The target is the HTH CENPB-type domain of Tigger transposable element-derived protein 5 from Bos taurus: QRKKMRLANEEEIDRAVYSWFLALRQHGVPLSGPLIQAQAEAFARQIYGPECTFKASHGWFWRWQKRHGISSQR

The starting binder is a 126-residue nanobody (VHH): QVQLVESGGGLVQPGGSLRLSCAASGFFSPRSILAFLGWFRQAPGQGLEAVAAILRGGGITYYADSVKGRFTISRDNSKNTLYLQMNSLRAEDTAVYYCAALFIGKEDLDNADLYWGQGTLVTVSS

Co-folded model of the target and the binder:
């Protein structure tokens, strides 16, 4: 039950960050890991409220990059 | 459609200051949320560089390392205006500065719309 709710939260955040990332990258904007992580946390607060405890950890960022085939060298 | 208009650029000496403004106008869908509002710059023959941004909710700001401590981003929601205060300007800050806003659907987070201004030129020269 709780595991199912947590997966839905991360999936929505993941998709929002990816849409945001694609929109900016289409214009050649370099996006750093810290900026991507900050944006993910901002989306989480928007979606689930200001008391949301989601953290865009380094592990989350690594999994996000792998899931979307994104290189961190840019 | 949202329109963004930058102003405040100009010629300034090294060490000087400028304040850029970005006025937003047009139709703002109630089904969309402002997810990113920021400043980018492009020097002649160079790619775009993200300078500063306010992330969703106004509680998180981003600054490029090259401008930290010198530039301050701020927003006046009552005027739908974004500002960039630029202090201690250097020759390498010379660029066209663009304002950008990204909107995301409240109930469709895959739907993203990015809007850009036409740019304002900042020249830092002795």
């Amino acid at each position: 039950q709780r595991k199912k709710m947590r997966l839905a939260n991360e999936e929505e955040i993941d998709r929002a960050v990816y849409s945001w990332f694609l929109a900016l990258r289409q214009h050649g904007v370099p996006l750093s890991g810290p900026l991507i992580q900050a944006q993910a946390e901002a989306f989480a607060r928007q979606i689930y409220g200001p008391e949301c405890t989601f953290k865009a950890s380094h592990g989350w960022f690594w999994r996000w990059q792998k899931r979307h085939g994104i290189s961190s060298q840019r | 459609q949202v329109q963004l208009v930058e102003s405040g650029g100009g010629l300034v000496q090294p060490g000087g200051s400028l304040r850029l403004s970005c006025a937003a106008s047009g139709f703002f869908s109630p089904r969309s949320i402002l997810a990113f509002l920021g400043w980018f710059r492009q020097a002649p023959g160079q790619g775009l560089e993200a300078v500063a941004a306010i992330l969703r909710g106004g509680g998180i700001t981003y600054y490029a390392d090259s401008v930290k401590g010198r530039f301050t981003i701020s927003r006046d929601n009552s005027k739908n205006t974004l500002y960039l205060q630029m202090n201690s300007l250097r020759a390498e800050d010379t660029a066209v500065y663009y304002c950008a806003a990204l909107f995301i659907g409240k109930e469709d987070l895959d739907n993203a719309d990015l809007y850009w201004g036409q740019g304002t030129l900042v020249t830092v020269s002795s």

The site is mostly helical. One stretch of the target presents R15, A16, S19, W20, L24 and H27, a loop carries V29, and a second stretch runs from L35 to I47. The starting binder lays CDR3 mainly along the first stretch, CDR2 along the second and CDR1 across both, while its framework covers the loop.

Every structure and every verdict on binding here comes from computation, not measurement. Numbering is sequential along each chain and follows no antibody scheme. Below, the target's residues are marked "target", and all others are the binder's.

## Mutant 1: R56D+G57E

R56D+G57E is likely an improvement in predicted binding over the starting design. In CDR2, R56 rests against target Q46, whereas D56 meets target A42 and forms a salt bridge with target R45. I60 also reaches that arginine. Putting an acid where a positive charge sat near target R45 plausibly helps. Position 57 makes no lasting contact before or after, though its share cannot be separated. This mutant becomes the current lead.

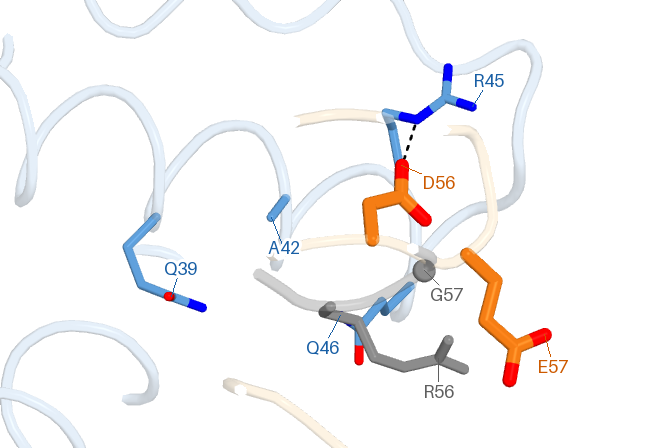
R56D+G57E beside target Q39, A42, R45 and Q46, with old side chains in gray, new ones in orange and target residues in blue. Only one of the repeated predictions is pictured each time, with dashes for its possible hydrogen bonds; the discussion ignores those that don't recur across predictions.

## Mutant 2: D110Y+L114N

My guess is that D110Y+L114N weakens modelled binding. In CDR3, Y110 still lies against target R15 and hydrogen-bonds to it, but the salt bridge is gone. N114 trades leucine's packing against target L24 and H27 for hydrogen bonds to target H27 and the backbone of target A23. The new bonds probably do not repay the lost charge pair and nonpolar contact.

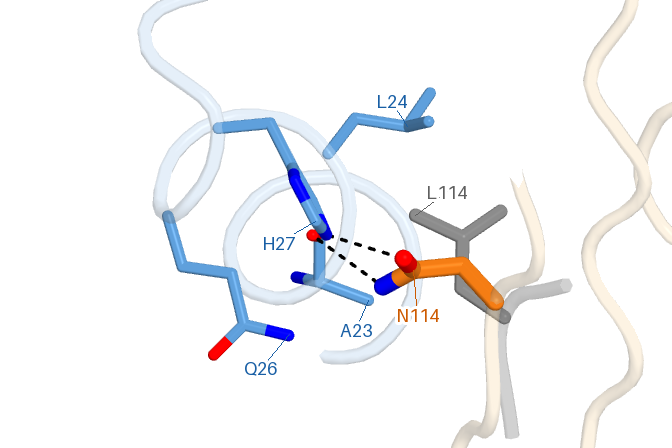
L114N beside target A23, L24, Q26 and H27.

## Mutant 3: I33V+L109I

With the current lead as the baseline, I33V+L109I lowers predicted affinity. V33 in CDR1 keeps its contact with target Q46. In CDR3, L109 spans target E12, A16 and I47, while I109 sits against target R15 and A16, and the neighboring D110 loses its salt bridge. Branching closer to the backbone may fit this spot poorly, although I33V could contribute too.

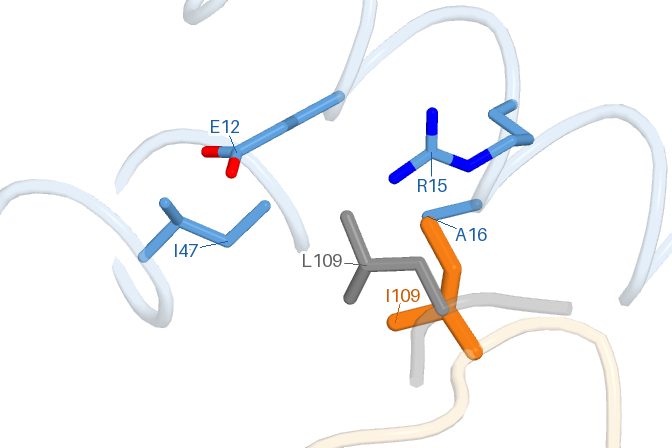
L109I beside target E12, R15, A16 and I47.

## Mutant 4: A35E+L55S+I60E

It seems that the A35E+L55S+I60E mutant binds far less strongly than the current lead in the prediction. No reliable placement emerges, so only the old contacts can be read. A35 in CDR1 touches target F43, while in CDR2, L55 covers target A38 and Q39 and I60 covers target A42 and R45. Making them all polar probably removes too much hydrophobic packing.

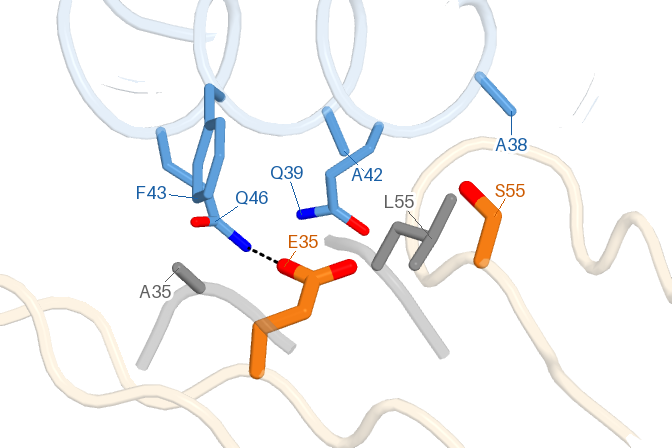
A35E+L55S beside target A38, Q39, A42, F43 and Q46.

## Mutant 5: L102R+L109N+D110L

Predicted binding after L102R+L109N+D110L: sharply reduced, tentatively. The modelled complex is too uncertain to show new contacts. In the current lead, these CDR3 positions supply leucine against target W20, leucine between target A16 and I47, and an acid for target R15. Each replacement reverses the character of its side chain, so any of them could be responsible.

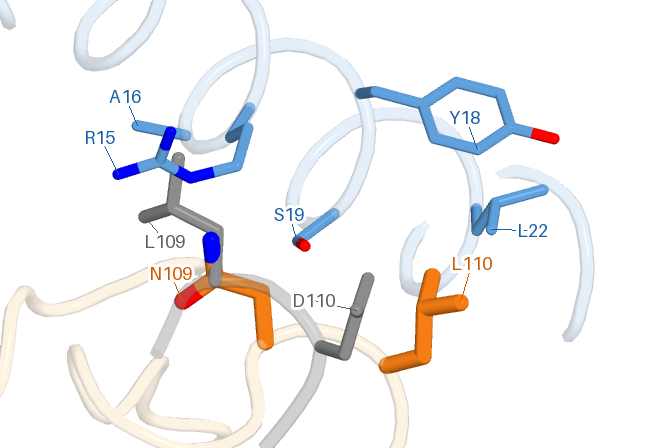
L109N+D110L beside target R15, A16, Y18, S19 and L22, with the old binder laid onto the new pose.

## Mutant 6: F36N+L55W+A112Q

F36N+L55W+A112Q appears to impair computed binding. In CDR1, N36 gives up the aromatic contact with target W20 and hydrogen-bonds to target Q39. W55 spreads over target L35, A38, Q39 and A42, and Q112 in CDR3 bonds to the backbone of target A16 and W20. Meanwhile A35 loses its hold on target Q39 and F43. The bulkier side chains may win their contacts by disturbing an existing fit.

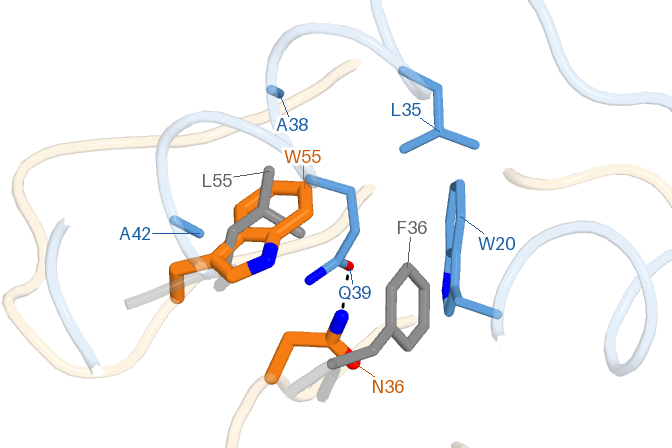
L55W+F36N beside target W20, L35, A38, Q39 and A42.

## Mutant 7: I60T+I104V

I60T+I104V is likely a slight setback for predicted binding. T60 hydrogen-bonds to target R45 where isoleucine lay against target A42 and R45. V104 in CDR3 stays on target F43, and L109 loses its backbone hydrogen bond to target S19. These small exchanges do not point to a clear cause.

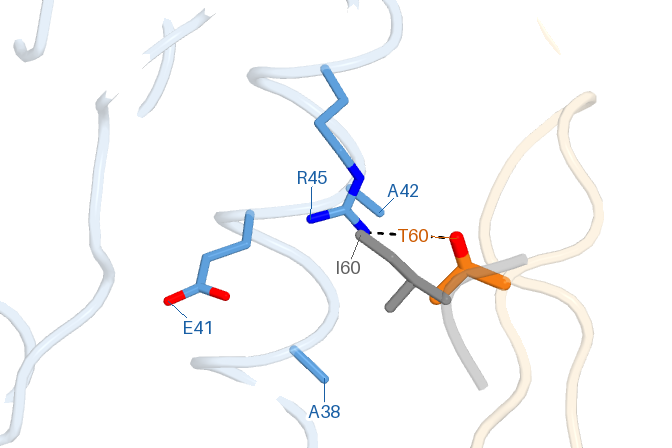
I60T beside target A38, E41, A42 and R45.

## Mutant 8: I60R+D110Q

My guess is that I60R+D110Q weakens predicted binding. R60 touches target A38 but brings a positive charge close to target R45. Q110 keeps a hydrogen bond to target R15 without the charge pairing of aspartate. Both replacements plausibly worsen the electrostatic match to the target's arginines, and F36 and L55 lose packing as well.

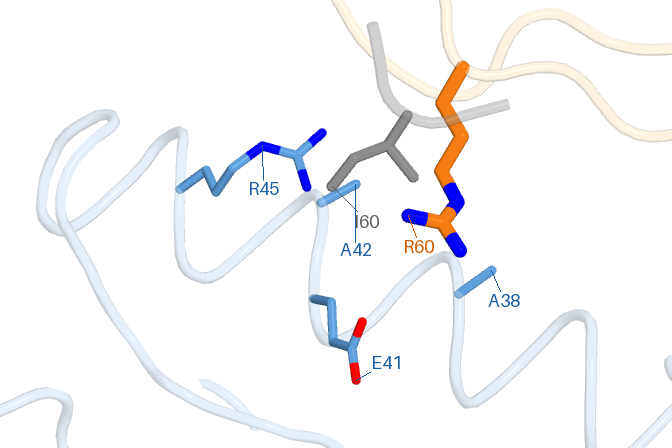
I60R beside target A38, E41, A42 and R45.

## Mutant 9: I33F+K106R+L114V

Against the current lead, I33F+K106R+L114V slightly raises computed affinity. F33 keeps the contact with target Q46 and adds target F43, an aromatic pairing that may explain the gain. The shorter V114 holds target H27 but no longer reaches target L24. Position 106 in CDR3 has no stable partner either way. All three replacements are carried forward.

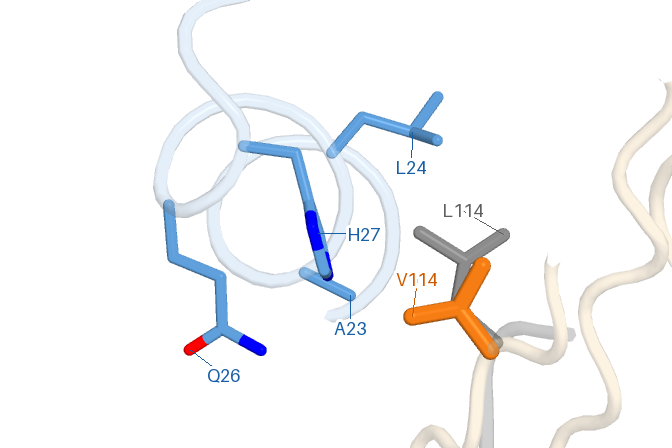
L114V beside target A23, L24, Q26 and H27.

## Mutant 10: F36M+I104V+D113E

It seems that the F36M+I104V+D113E mutant binds more strongly than the current lead, as modelled. Position 36 shifts from target W20 to target L24, V104 keeps target F43, and position 113 in CDR3 remains without a steady contact. D110 and A112 gain backbone hydrogen bonds to target S19. Flexible methionine may let CDR3 settle against the helix, but no replacement is tested alone. This mutant becomes the current lead.

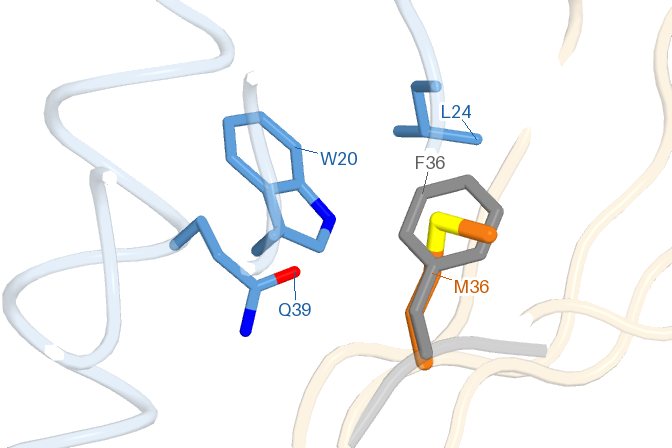
F36M beside target W20, L24 and Q39.

## Mutant 11: L55W+L109S

Expected binding after L55W+L109S: greatly reduced, tentatively. The binder finds no dependable position on the target. Serine is probably too small and polar to replace L109 against target E12, A16 and I47, and tryptophan may crowd the place of L55 at target A38 and Q39. L55W also appears in mutant 6, but neither case isolates it.

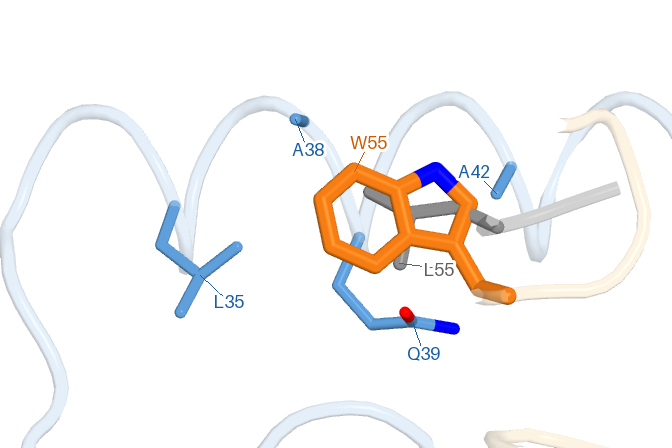
L55W beside target L35, A38, Q39 and A42.

## Mutant 12: F33L+D56Y

F33L+D56Y appears to impair predicted binding. L33 loses target F43 and only grazes target Q46 and I47. Y56 lies along target A42, R45 and Q46 but cannot form aspartate's salt bridge. The result fits the idea that the ring at 33 and the charge at 56 are useful, without showing which matters more.

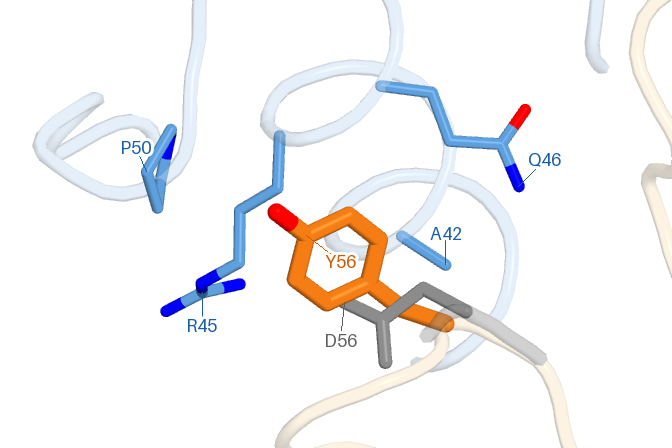
D56Y beside target A42, R45, Q46 and P50.

## Mutant 13: L34Q+L102S

L34Q+L102S is likely a wash for modelled binding. Position 34 in CDR1 bonds to target Q46 through its backbone, which glutamine preserves. S102 exchanges leucine's packing against target W20 and L24 for a hydrogen bond to that tryptophan. M36 now touches target W20 as well, perhaps making up the difference. Neither replacement is kept.

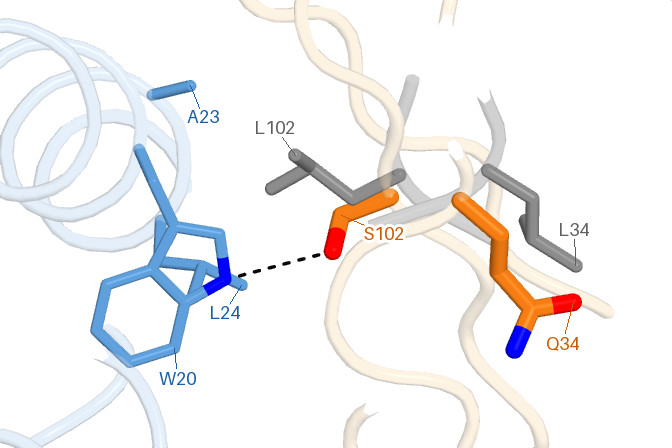
L102S+L34Q with target W20, A23 and L24.

## Mutant 14: I60S+L102V

My guess is that I60S+L102V strengthens computed binding. S60 hydrogen-bonds to target R45 in place of isoleucine's broader packing. V102 retains target W20 and L24 with a smaller side chain, while M36 moves to target W20 and V114 gains target L24. A similar bond from T60 accompanies a slight loss in mutant 7, so repacking around V102 is a plausible but unproven explanation. Both replacements join the current lead.

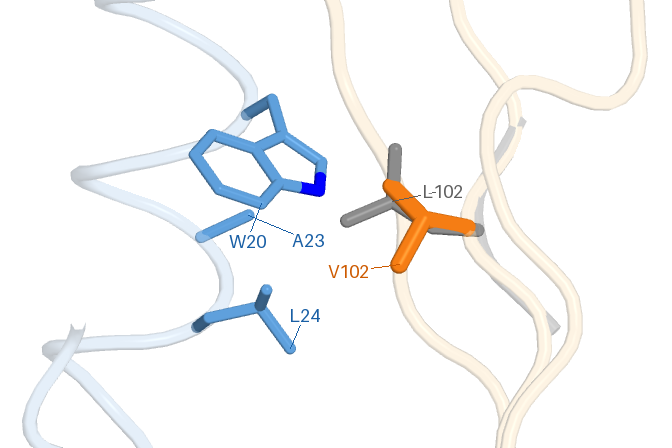
L102V beside target W20, A23 and L24.

## Mutant 15: E57G+N111D

With the current lead as the baseline, E57G+N111D keeps predicted affinity about level. Before and after, position 57 only brushes target Q46, and position 111 in CDR3 only brushes target S19, which may be why they tolerate change. D110 loses its salt bridge, possibly offset by F40 and W116 reaching target L24. The current lead stays.

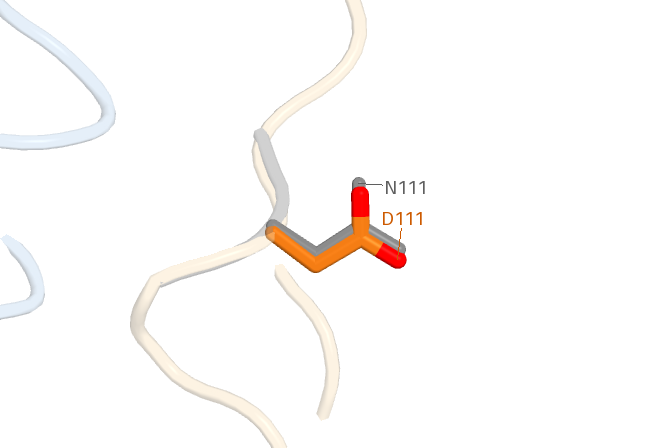
N111D, with no target residue close enough to be drawn.

## Mutant 16: E57R+S60T+D108N

It seems that the E57R+S60T+D108N mutant binds about as strongly as the current lead in the prediction. T60 preserves the hydrogen bond to target R45, and position 108 in CDR3 has no regular partner. R57 remains at the fringe near target Q46. Tolerance of this charge reversal suggests that D56 matters more than E57 in mutant 1. Nothing is carried forward.

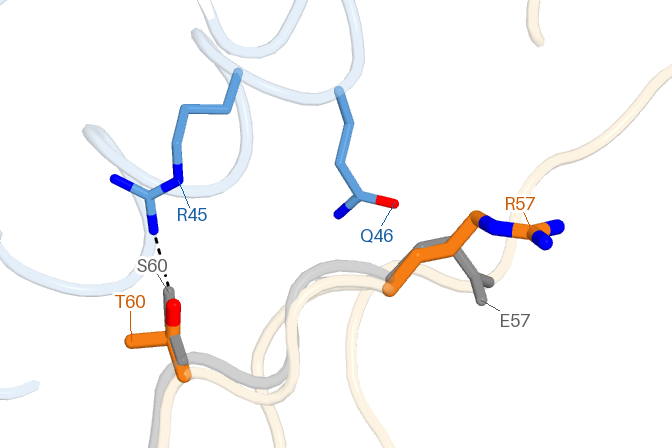
S60T+E57R beside target R45 and Q46.

## Mutant 17: F28I+S60T+N111R

Computed binding after F28I+S60T+N111R: essentially unchanged, tentatively. Position 28 in CDR1 makes no persistent contact, and R111 skims target S19 as asparagine does. T60 again bonds to target R45, so either small hydroxyl side chain seems to serve in this background. The current lead is retained.

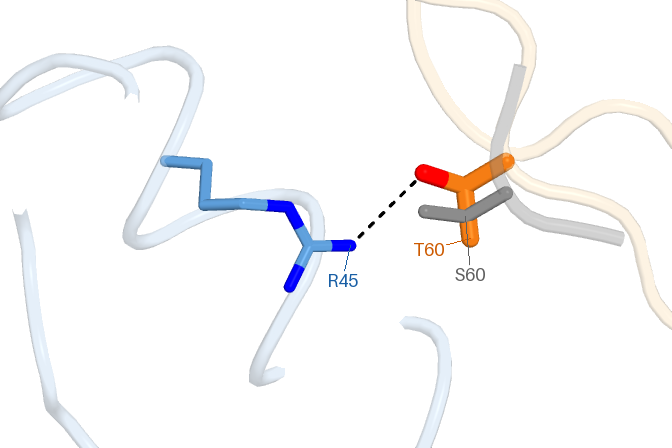
S60T beside target R45.

## Mutant 18: F33N+E57N+V114W

F33N+E57N+V114W appears to impair predicted binding severely. N33 loses target F43 and most of the contact with target Q46, while N57 engages target A38 and A42. W114 meets target A23, L24 and H27 just as valine does, but M36, L48 and L55 each lose a partner. Removing the ring at 33 and adding bulk at 114 may together shift the binder out of its fit.

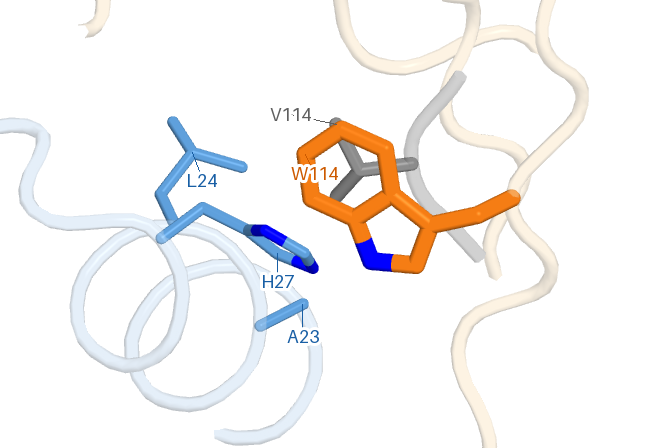
V114W beside target A23, L24 and H27.

## Mutant 19: D56M+E57L+L109M

D56M+E57L+L109M is likely a setback for predicted binding. M56 lies against target A42, F43 and Q46 but forfeits the salt bridge to target R45, and L57 stays peripheral. M109 keeps target A16 and I47 and adds target F43, while losing target E12 and the backbone bond to target S19. The added nonpolar contact apparently does not replace these polar interactions.

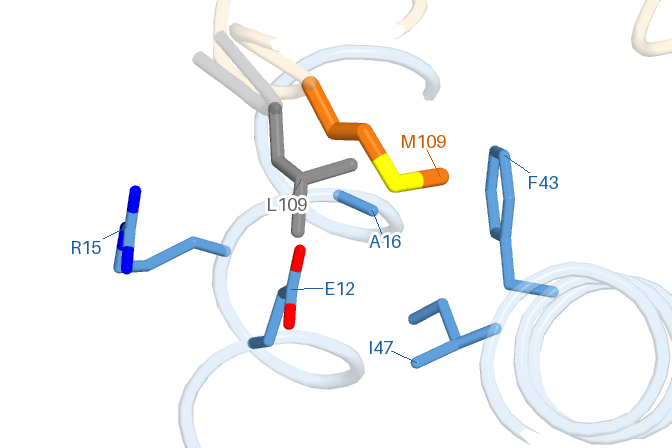
L109M beside target E12, R15, A16, F43 and I47.

## The resulting design

The best design overall is mutant 14, which is predicted to bind far better than the start and has a confidently modelled interface. It carries I33F+F36M in CDR1, R56D+G57E+I60S in CDR2 and L102V+I104V+K106R+D113E+L114V in CDR3.

Its sequence is: QVQLVESGGGLVQPGGSLRLSCAASGFFSPRSFLAMLGWFRQAPGQGLEAVAAILDEGGSTYYADSVKGRFTISRDNSKNTLYLQMNSLRAEDTAVYYCAAVFVGREDLDNAEVYWGQGTLVTVSS

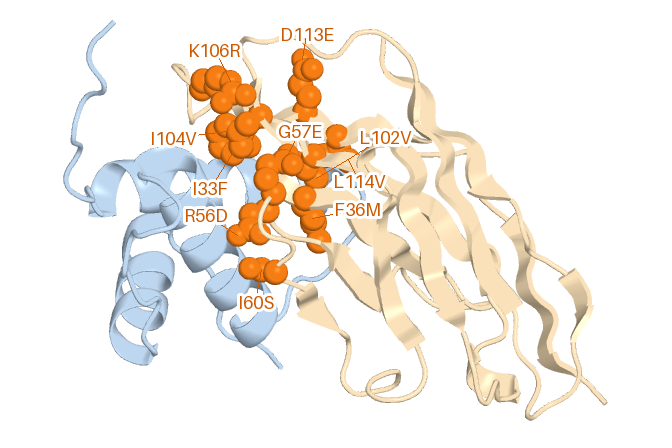
The final complex, with the target in pale blue, the binder in pale orange and side chains that differ from the start as orange spheres.

## What this target wants

The predictions favor a hydrophobic center built mostly from modest side chains. M36, V102 and V114 cover the patch around target W20, L24 and H27, while A35, V104 and an aromatic F33 gather around target F43. Leucine is favored at 55, against target A38 and Q39, and at 109, against target E12, A16 and I47. Framework residues F40, L48 and W116 cover target V29 and are never varied.

Around that center, the predictions favor acids facing the target's arginines: D56 for target R45 and D110 for target R15. In the final background, serine or threonine at 60 adds a hydrogen bond to target R45. Positions 28, 34, 57, 108 and 111 look tolerant.

The predictions disfavor positive charge at 56 or 60, removal of either acid, tryptophan at 55 or 114, and turning several packing residues polar at once. Every mutant that replaces F33 or L109 fares worse, even with another hydrophobic residue, and extra hydrogen bonds do not reliably repay lost packing. Because the replacements always come in groups, each of these single-position preferences remains an inference.